Designing a minibinder against the RCK C-terminal domain of PC1_1686

The surface covered by this binder was mostly β-sheet, with an exposed strand edge, a neighboring loop, and hydrophobic side chains set among arginines and glutamates. It belongs to the RCK C-terminal domain of the putative transport protein PC1_1686 from Pectobacterium carotovorum subsp. carotovorum. All structures and binding effects here are model predictions, and experiments might show otherwise.

Target sequence: LDADSQRKVYLPVIRAYRVGPELVDWAAGKNLRELGIYRQTGCYIERIRRNGILASPDGDAVLQIGDEIALVGYPDSHSRLNSNFRD

Starting minibinder, 87 residues: MEEAPIIGDKKLKFLVENDIVKIFVMKKTESIFSTKADLELTVPLKNLGKQMNGPMYPIIKKYMKIDRPTLVAIAEYVIEEYKLDNQ

Structure prediction before any mutation:
């Protein structure tokens, strides 16, 4: 990892990501189940906010531009997320 | 940038915008998208480490179980993640 031993954060972290055009294009209409984020990274989705409304994720959901998605994982798991998740 | 390490039954949320950090001590079950918090603090990002190692630690300790080295490590992690997001 960050070989910095001072990176002493071995804690789960929730981080919010804004869904933009690049992520939507990458998803290509796939739902959350098909995207397989947890299997790839170890992050799981805690919550989605769409138009100010909070929702629990389900596998049939399809991400839309403007969504905010809260992912939970250790710092290394967040580092493995596709660059399209980063602002 | 919006992140919240989970520590026990609380989360410590950092919202970083325009080089200003808002810090929330929140119940673990509260959504990261909420502003409902037991404690809210604001500090310039450049001062975050010094504040966590100094005056803000005894304040935050009143609202969550955390020791000073861990709080400082979290601050350093948040600063580094913000730098990476803005490269």
């Amino acid at each position: 990892l960050d070989a910095d031993s001072q990176r002493k954060v071995y804690l789960p972290v929730i981080r919010a990501y804004r869904v933009g055009p690049e992520l939507v294009d990458w998803a290509a209409g796939k739902n959350l189940r098909e995207l397989g984020i947890y299997r790839q990274t170890g992050c799981y989705i805690e919550r989605i906010r769409r138009n100010g409304i909070l929702a629990s994720p389900d596998g049939d959901a399809v991400l839309q531009i403007g969504d905010e998605i809260a992912l939970v994982g250790y710092p290394d798991s967040h580092s493995r997320l596709n660059s399209n998740f980063r602002d | 940038m919006e992140e919240a390490p989970i520590i026990g039954d609380k989360k410590l949320k950092f919202l970083v915008e325009n080089d200003i950090v808002k810090i929330f001590v929140m119940k673990k079950t509260e959504s990261i998208f909420s502003t409902k918090a037991d404690l809210e603090l604001t500090v310039p990002l450049k001062n975050l480490g010094k504040q966590m190692n100094g005056p803000m630690y005894p304040i935050i300790k009143k609202y969550m179980k955390i020791d000073r080295p861990t709080l400082v490590a979290i601050a350093e992690y948040v600063i580094e993640e913000y730098k990476l997001d803005n490269q």

The binder's first strand paired with the exposed edge, with backbone hydrogen bonds from its Glu2, Ala4 and Ile6 to target Ala16, Ile14 and Pro12, respectively. A binder loop laid Ile32 and Phe33 on the sheet, while the third helix brought Tyr77 against target Val9 and Pro75, and Glu81 and Asp85 to target Arg15. Each candidate was made from the baseline, the best design so far, which at first was this one.

The first candidate, P5F, replaced a first-strand proline that rested on target Val13. Versus the baseline, it was predicted to be about as good a binder, and it was not kept. The phenylalanine reached target Val9 as well as Val13, and binder Glu2 gained a salt bridge to target Arg49, but the added contacts brought no clear benefit.

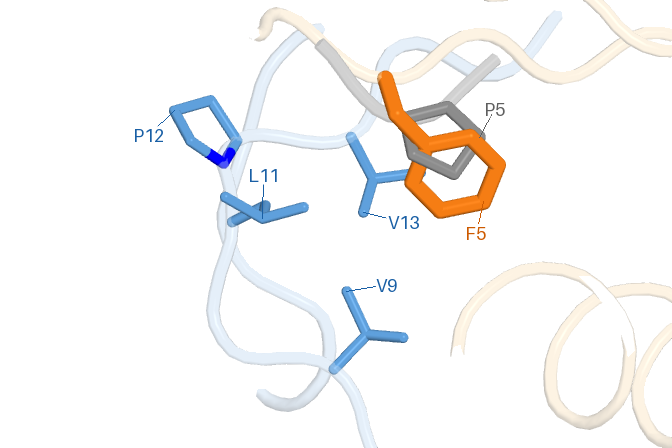
P5F beside target Val9, Leu11 and Val13, with the old side chain gray, the new one orange and target residues blue. Only one of the repeated predictions is pictured each time, with dashes for its possible hydrogen bonds; the discussion ignores those that don't recur across predictions.

E2I changed the glutamate that paired with the backbone of target Ala16 and sat near the like charge of target Glu68. The binder ended up binding far worse in the prediction. It had no reliable placement on the target, leaving no contacts to read. Possibly a side chain branched at its β-carbon fitted poorly here.

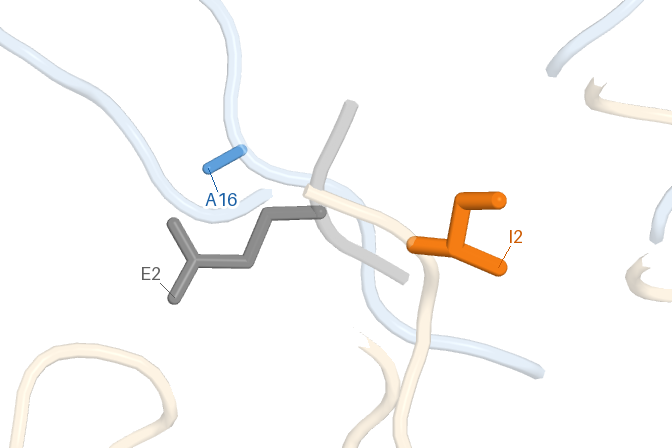
E2I beside target Ala16.

D85Y put an aromatic ring on the third helix, where the aspartate had formed a salt bridge with target Arg15. It seemed to diminish predicted affinity sharply, and the model could not settle on a complex. Losing the charge while adding a bulky ring may have been more than this spot could accommodate.

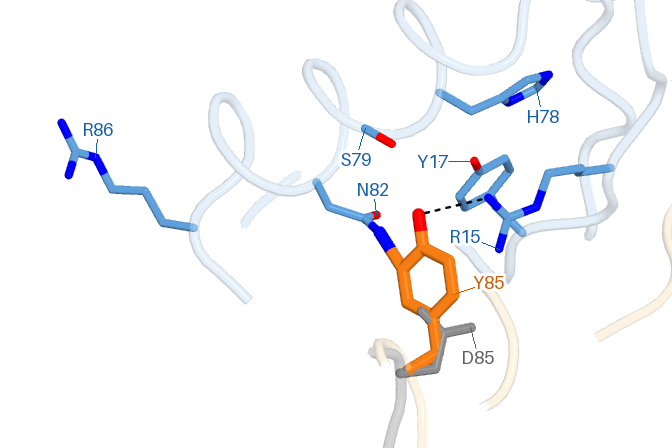
D85Y with target Arg15, Tyr17, His78 and Asn82.

The next candidate combined P5V, Y77I and D85Q, where the proline had touched target Val13, the tyrosine target Val9 and Pro75, and the aspartate target Arg15. One would expect it to bind slightly more weakly than the baseline. Binder Val5 moved to target Leu11, binder Ile77 kept only target Val9, and the glutamine made no lasting contact. New contacts along the first strand may have offset part of those losses.

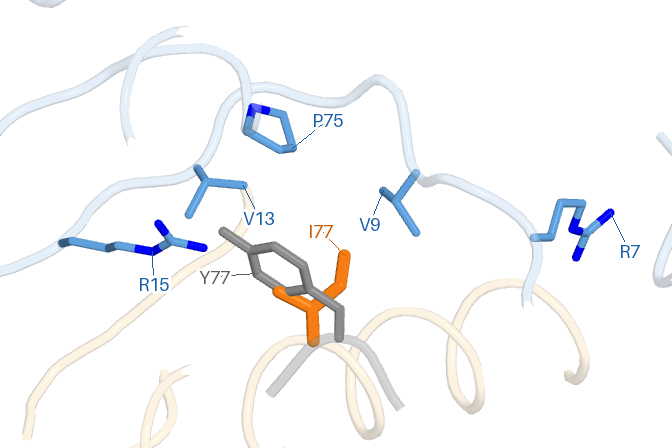
Y77I with target Val9, Val13, Arg15 and Pro75.

F33Y and Y77W enlarged two of the binder's aromatics. Phe33 had nestled among target Ala16, Arg47, Arg49, Leu54, Glu68 and Ala70, and Tyr77 against target Val9 and Pro75. Versus the baseline, this variant was computed to be much the weaker binder, with no dependable binding mode. One or both sites may have lacked room for a larger side chain.

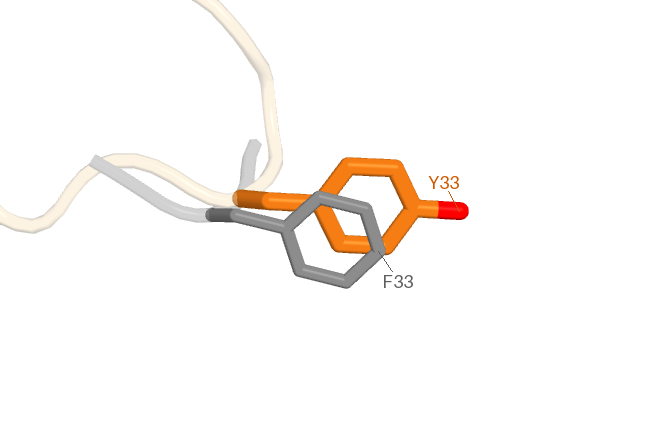
F33Y, with the old binder overlaid on the new pose and no target residue close enough to draw.

A4I and I74M altered the strand alanine bonded to the backbone of target Ile14 and a helix isoleucine that grazed target Val9 and Leu11. As modelled, the binder ended up binding far worse. Its position was too uncertain to show why, or which mutation was responsible.

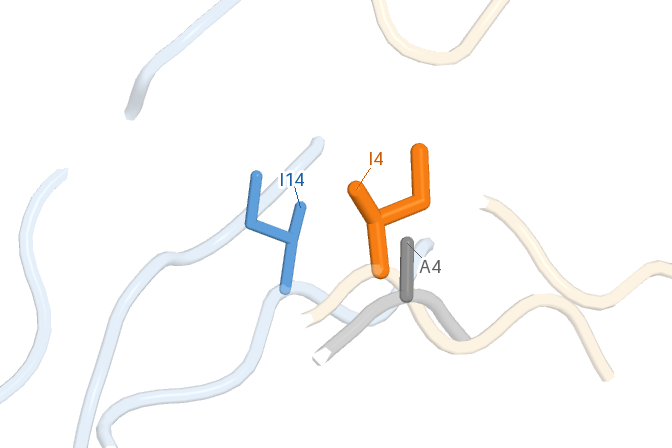
A4I beside target Ile14.

E3I and D85E changed two salt-bridge partners of target Arg15, one on the first strand and one on the third helix. Together they seemed to enhance predicted affinity, and this candidate became the baseline. Binder Ile3 still lay against the arginine, Glu85 kept the helix's salt bridge, and Ile74 settled onto target Leu11. Isoleucine suits a strand and can cover an arginine's aliphatic stem, while glutamate reaches farther than aspartate, so either mutation could have helped.

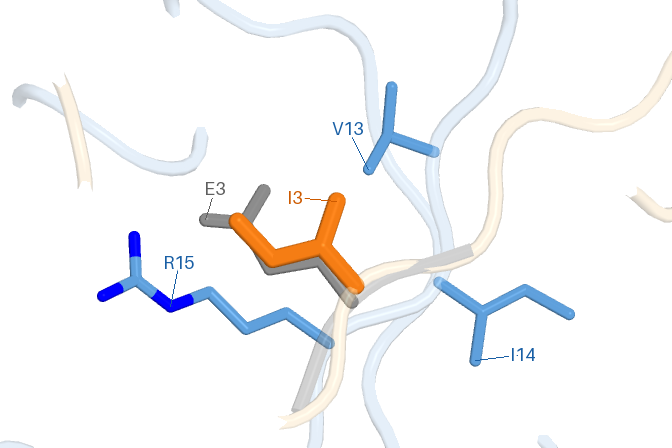
E3I with target Val13, Ile14 and Arg15.

I3Y, E30N and T70W then replaced that isoleucine on target Arg15, a loop glutamate at the fringe of target Glu46, and a helix threonine that brushed target Leu11. One would expect this variant to bind far more weakly than the baseline. No trustworthy complex emerged. The two large aromatics may have crowded the interface, though the three mutations could not be separated.

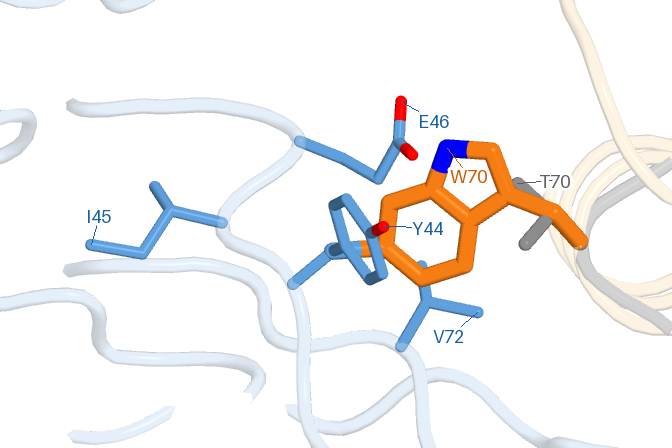
T70W, with the old binder overlaid on the new pose, near target Tyr44, Ile45, Glu46 and Val72.

P5V was next tried alone, at the proline lying on target Val13. Versus the baseline, it was probably an equally good binder, going by the model, and the proline stayed. The valine contacted target Leu11 instead, while binder Ile74 lost its hold on that leucine, which suggested an exchange of contacts with little net gain.

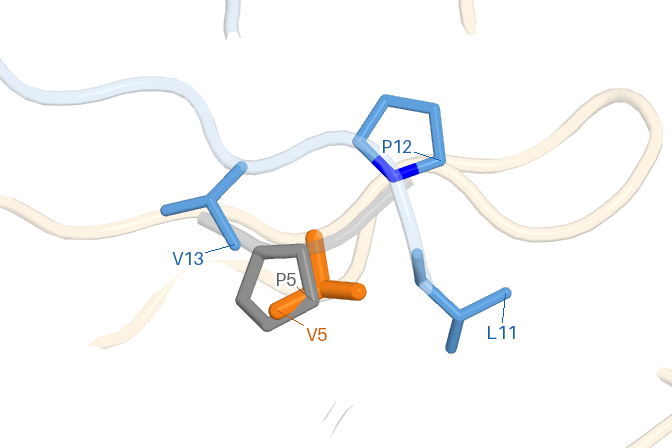
P5V with target Leu11, Pro12 and Val13.

P55K changed a loop proline that had no lasting contact with the target. The binder ended up with about the same predicted binding, and the mutation was dropped. The lysine found no partner either, presumably because it lay outside the interface.

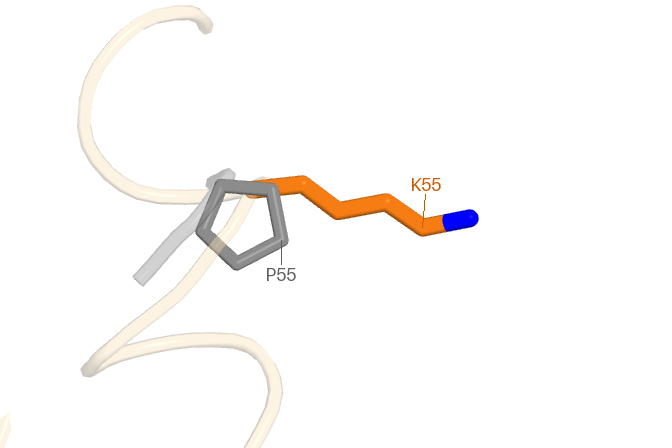
P55K, with no target residue close enough to draw.

A4I and I6L both fell in the pairing strand, where the alanine bonded to the backbone of target Ile14, and the isoleucine bonded to target Pro12 and lay against both residues. They seemed to diminish computed affinity slightly. Both new residues kept their backbone bonds and touched target Ile14, but the packing on target Pro12 was lost, as was the bond from binder Glu2 to target Ala16. The altered shapes may have loosened the end of the strand.

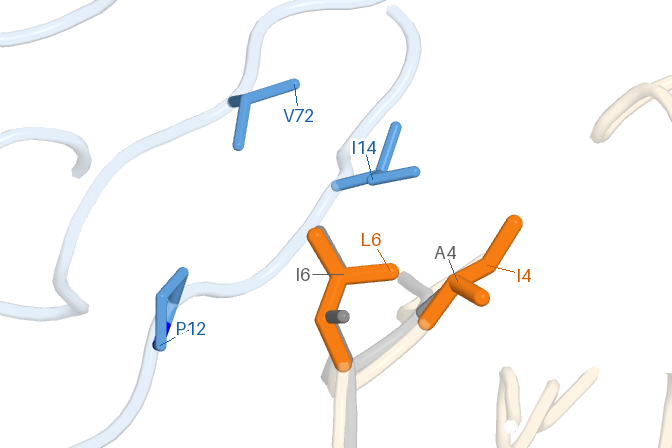
I6L and A4I with target Pro12, Ile14 and Val72.

Y77I alone removed the helix tyrosine, which in this baseline spanned target Val9, Val13 and Pro75. One would expect the variant to bind much more weakly. The isoleucine touched only target Gln6 and was probably too short to bridge that hydrophobic patch. The earlier triple mutant containing Y77I had lost only a little, so the cost apparently depended on the surrounding residues.

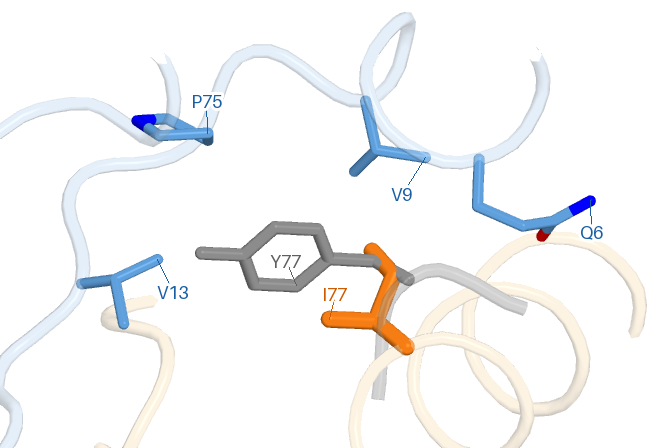
Y77I with target Gln6, Val9, Val13 and Pro75.

P5M and F33Q changed the proline on target Val13 and the loop phenylalanine seated between target Ala16, Leu54, Ala70 and their charged neighbors. Versus the baseline, this was predicted to be by far the weaker binder. The methionine still touched target Val13. The glutamine hydrogen-bonded to target Arg49 and Glu68 but gave up Ala16, Arg47 and Ala70, and the strand pairing frayed at both ends. Polar bonds were plausibly a poor substitute for a buried ring, although P5M may have contributed.

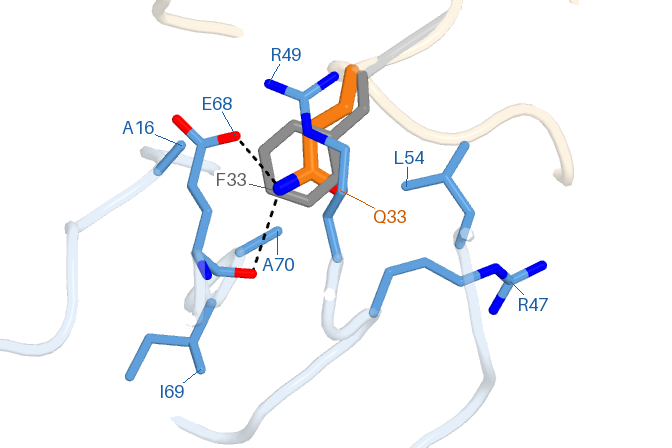
F33Q among target Ala16, Arg47, Arg49, Leu54, Glu68 and Ala70.

R68K exchanged one positive residue for another at a third-helix position that did not engage the target. In the model, the binder ended up binding about as well as before, and the arginine was retained. The lysine also stayed clear of the target, and new contacts from farther along the helix to target Gln6 made no evident difference.

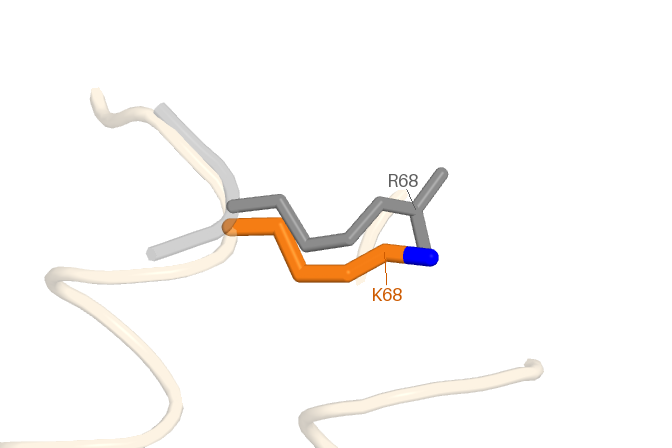
R68K, with no target residue within drawing distance.

E2L replaced the strand glutamate paired with target Ala16 and close to target Glu68. It seemed to enhance predicted affinity and was carried into the baseline. The leucine kept the backbone bond and added side-chain packing on Ala16, while binder Ile3 reached target Val13. Relief of charge repulsion probably helped, but E2I had removed the same charge and fared badly. Leucine's branching farther from the backbone may explain the difference, as may the changed baseline.

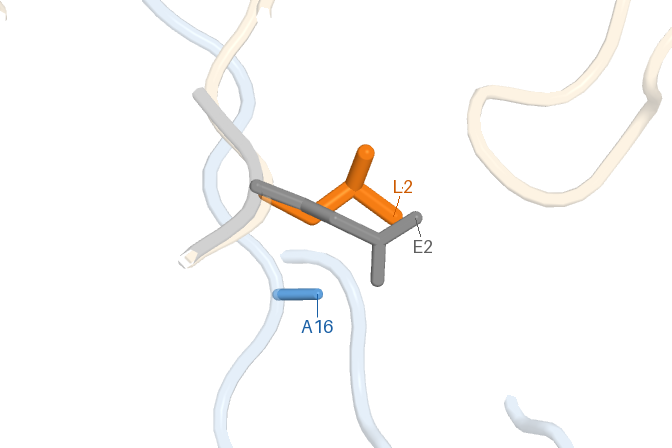
E2L beside target Ala16.

I32N, F33Y and I74V altered the loop isoleucine on target Ile14, the adjacent ring in its site around target Ala16 and Ala70, and the helix isoleucine on target Leu11. One would expect this variant to bind more weakly than the baseline. The asparagine stayed on target Ile14 and hydrogen-bonded to Glu46, and the valine shifted to target Val9. The tyrosine lost target Ala16, Arg47 and Ala70. Its hydroxyl may have kept the ring from seating, which would fit both candidates containing F33Y, though neither isolated it.

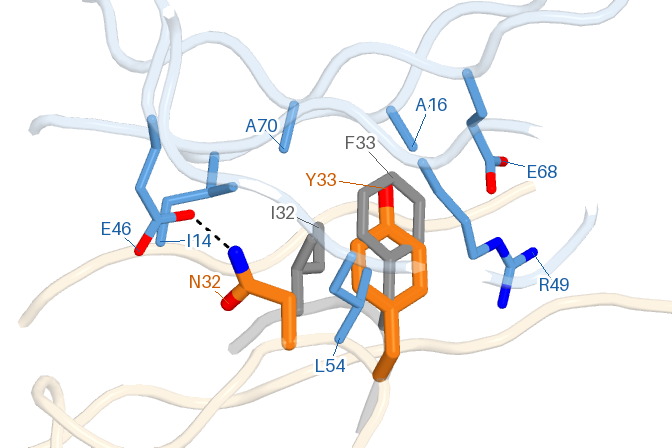
F33Y and I32N with target Ile14, Glu46, Arg49, Leu54 and Glu68.

E76V and Q87D changed a third-helix glutamate and the binder's terminal glutamine, neither in regular contact with the target. Versus the baseline, the variant was modelled as an equally good binder, and it was not adopted. Neither new side chain engaged the target, which likely explains the indifference.

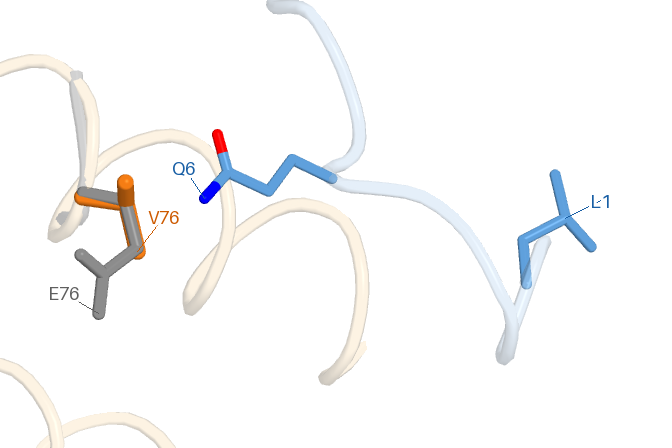
E76V with target Leu1 and Gln6.

I32M and I74M put flexible methionines in place of the isoleucines on target Ile14 and Leu11. The binder ended up with much the same computed affinity, so the baseline stood. Binder Met32 kept target Ile14, reached Ala70 and made a backbone hydrogen bond to Glu46, while binder Met74 moved to target Val9. The first strand lost its packing on target Val13, so gains and losses may have cancelled.

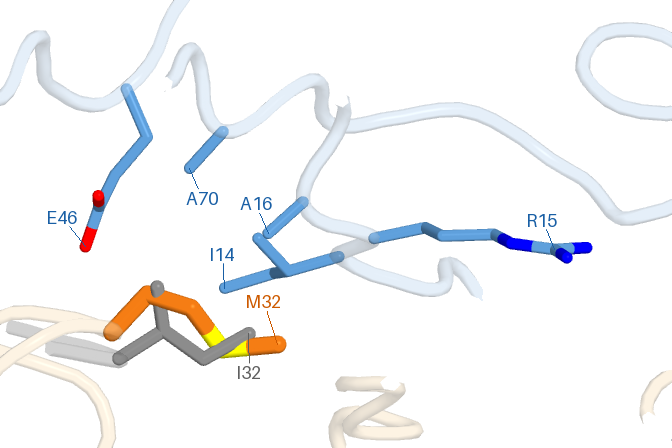
I32M with target Ile14, Glu46 and Ala70.

P5F, M26L and T29S changed the proline on target Val13 together with a third-strand methionine and a loop threonine, both without stable target contacts. The combination seemed to enhance predicted affinity and became the baseline. The phenylalanine spread across target Val9, Leu11 and Val13. Binder Leu26 and Ser29 stayed off the target, but nearby Ser31 gained a hydrogen bond to target Glu46 and contact with Arg47. Since P5F alone had been neutral in the starting design, the gain may have come from its companions or depended on the mutations already kept.

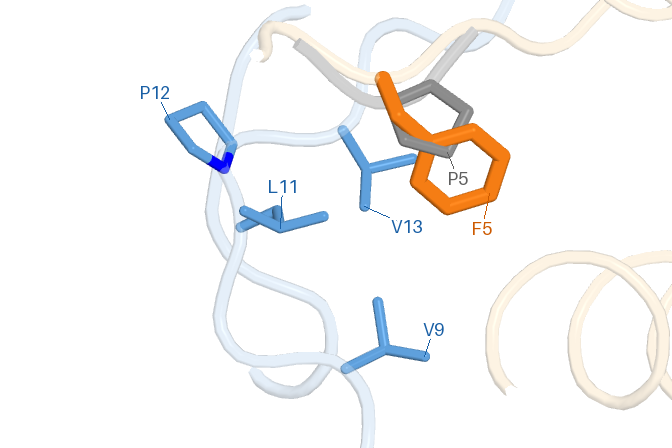
P5F with target Val9, Leu11, Pro12 and Val13.

That candidate was the best overall. It carried E2L, E3I, P5F, M26L, T29S and D85E, had a confidently modelled interface, and was predicted to bind far better than the starting design.

Final sequence: MLIAFIIGDKKLKFLVENDIVKIFVLKKSESIFSTKADLELTVPLKNLGKQMNGPMYPIIKKYMKIDRPTLVAIAEYVIEEYKLENQ

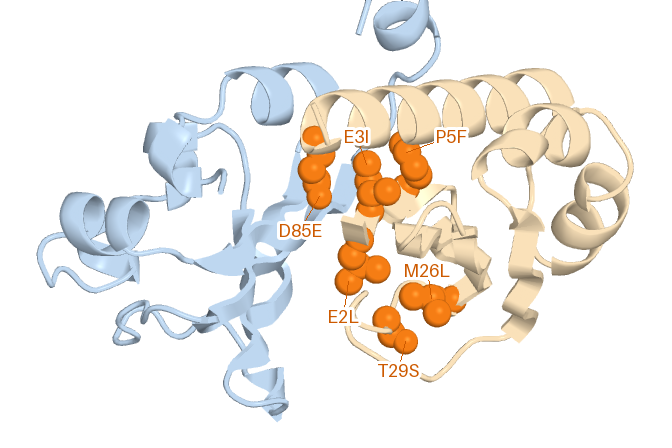
The final complex, with the target pale blue, the binder pale orange and side chains that differ from the start shown as orange spheres.

Against this target, the predictions favored a binder strand that paired through positions 2, 4 and 6 with target Ala16, Ile14 and Pro12 and carried hydrophobic side chains. Leucine at binder position 2 was the only gain traced to a single mutation. Isoleucine at 3, against target Arg15, and phenylalanine at 5, over target Val9, Leu11 and Val13, arrived in favorable combinations. Beyond the strand, the predictions favored binder Phe33 in the site around target Ala16, Leu54 and Ala70, binder Tyr77 across target Val9 and Pro75, and acidic residues at binder positions 81 and 85 to meet target Arg15. Binder positions 32 and 74 accepted methionines as well as isoleucines.

The predictions argued against isoleucine at binder positions 2 and 77, tyrosine at 85 and, with less certainty, polar replacements at 33 or added aromatic bulk at 3, 70 and 77. Candidates that changed only residues outside the interface made little difference, and extra contacts often brought no gain. What the models rewarded was well-fitted hydrophobic packing that left the strand pairing and the seating of binder Phe33 and Tyr77 intact.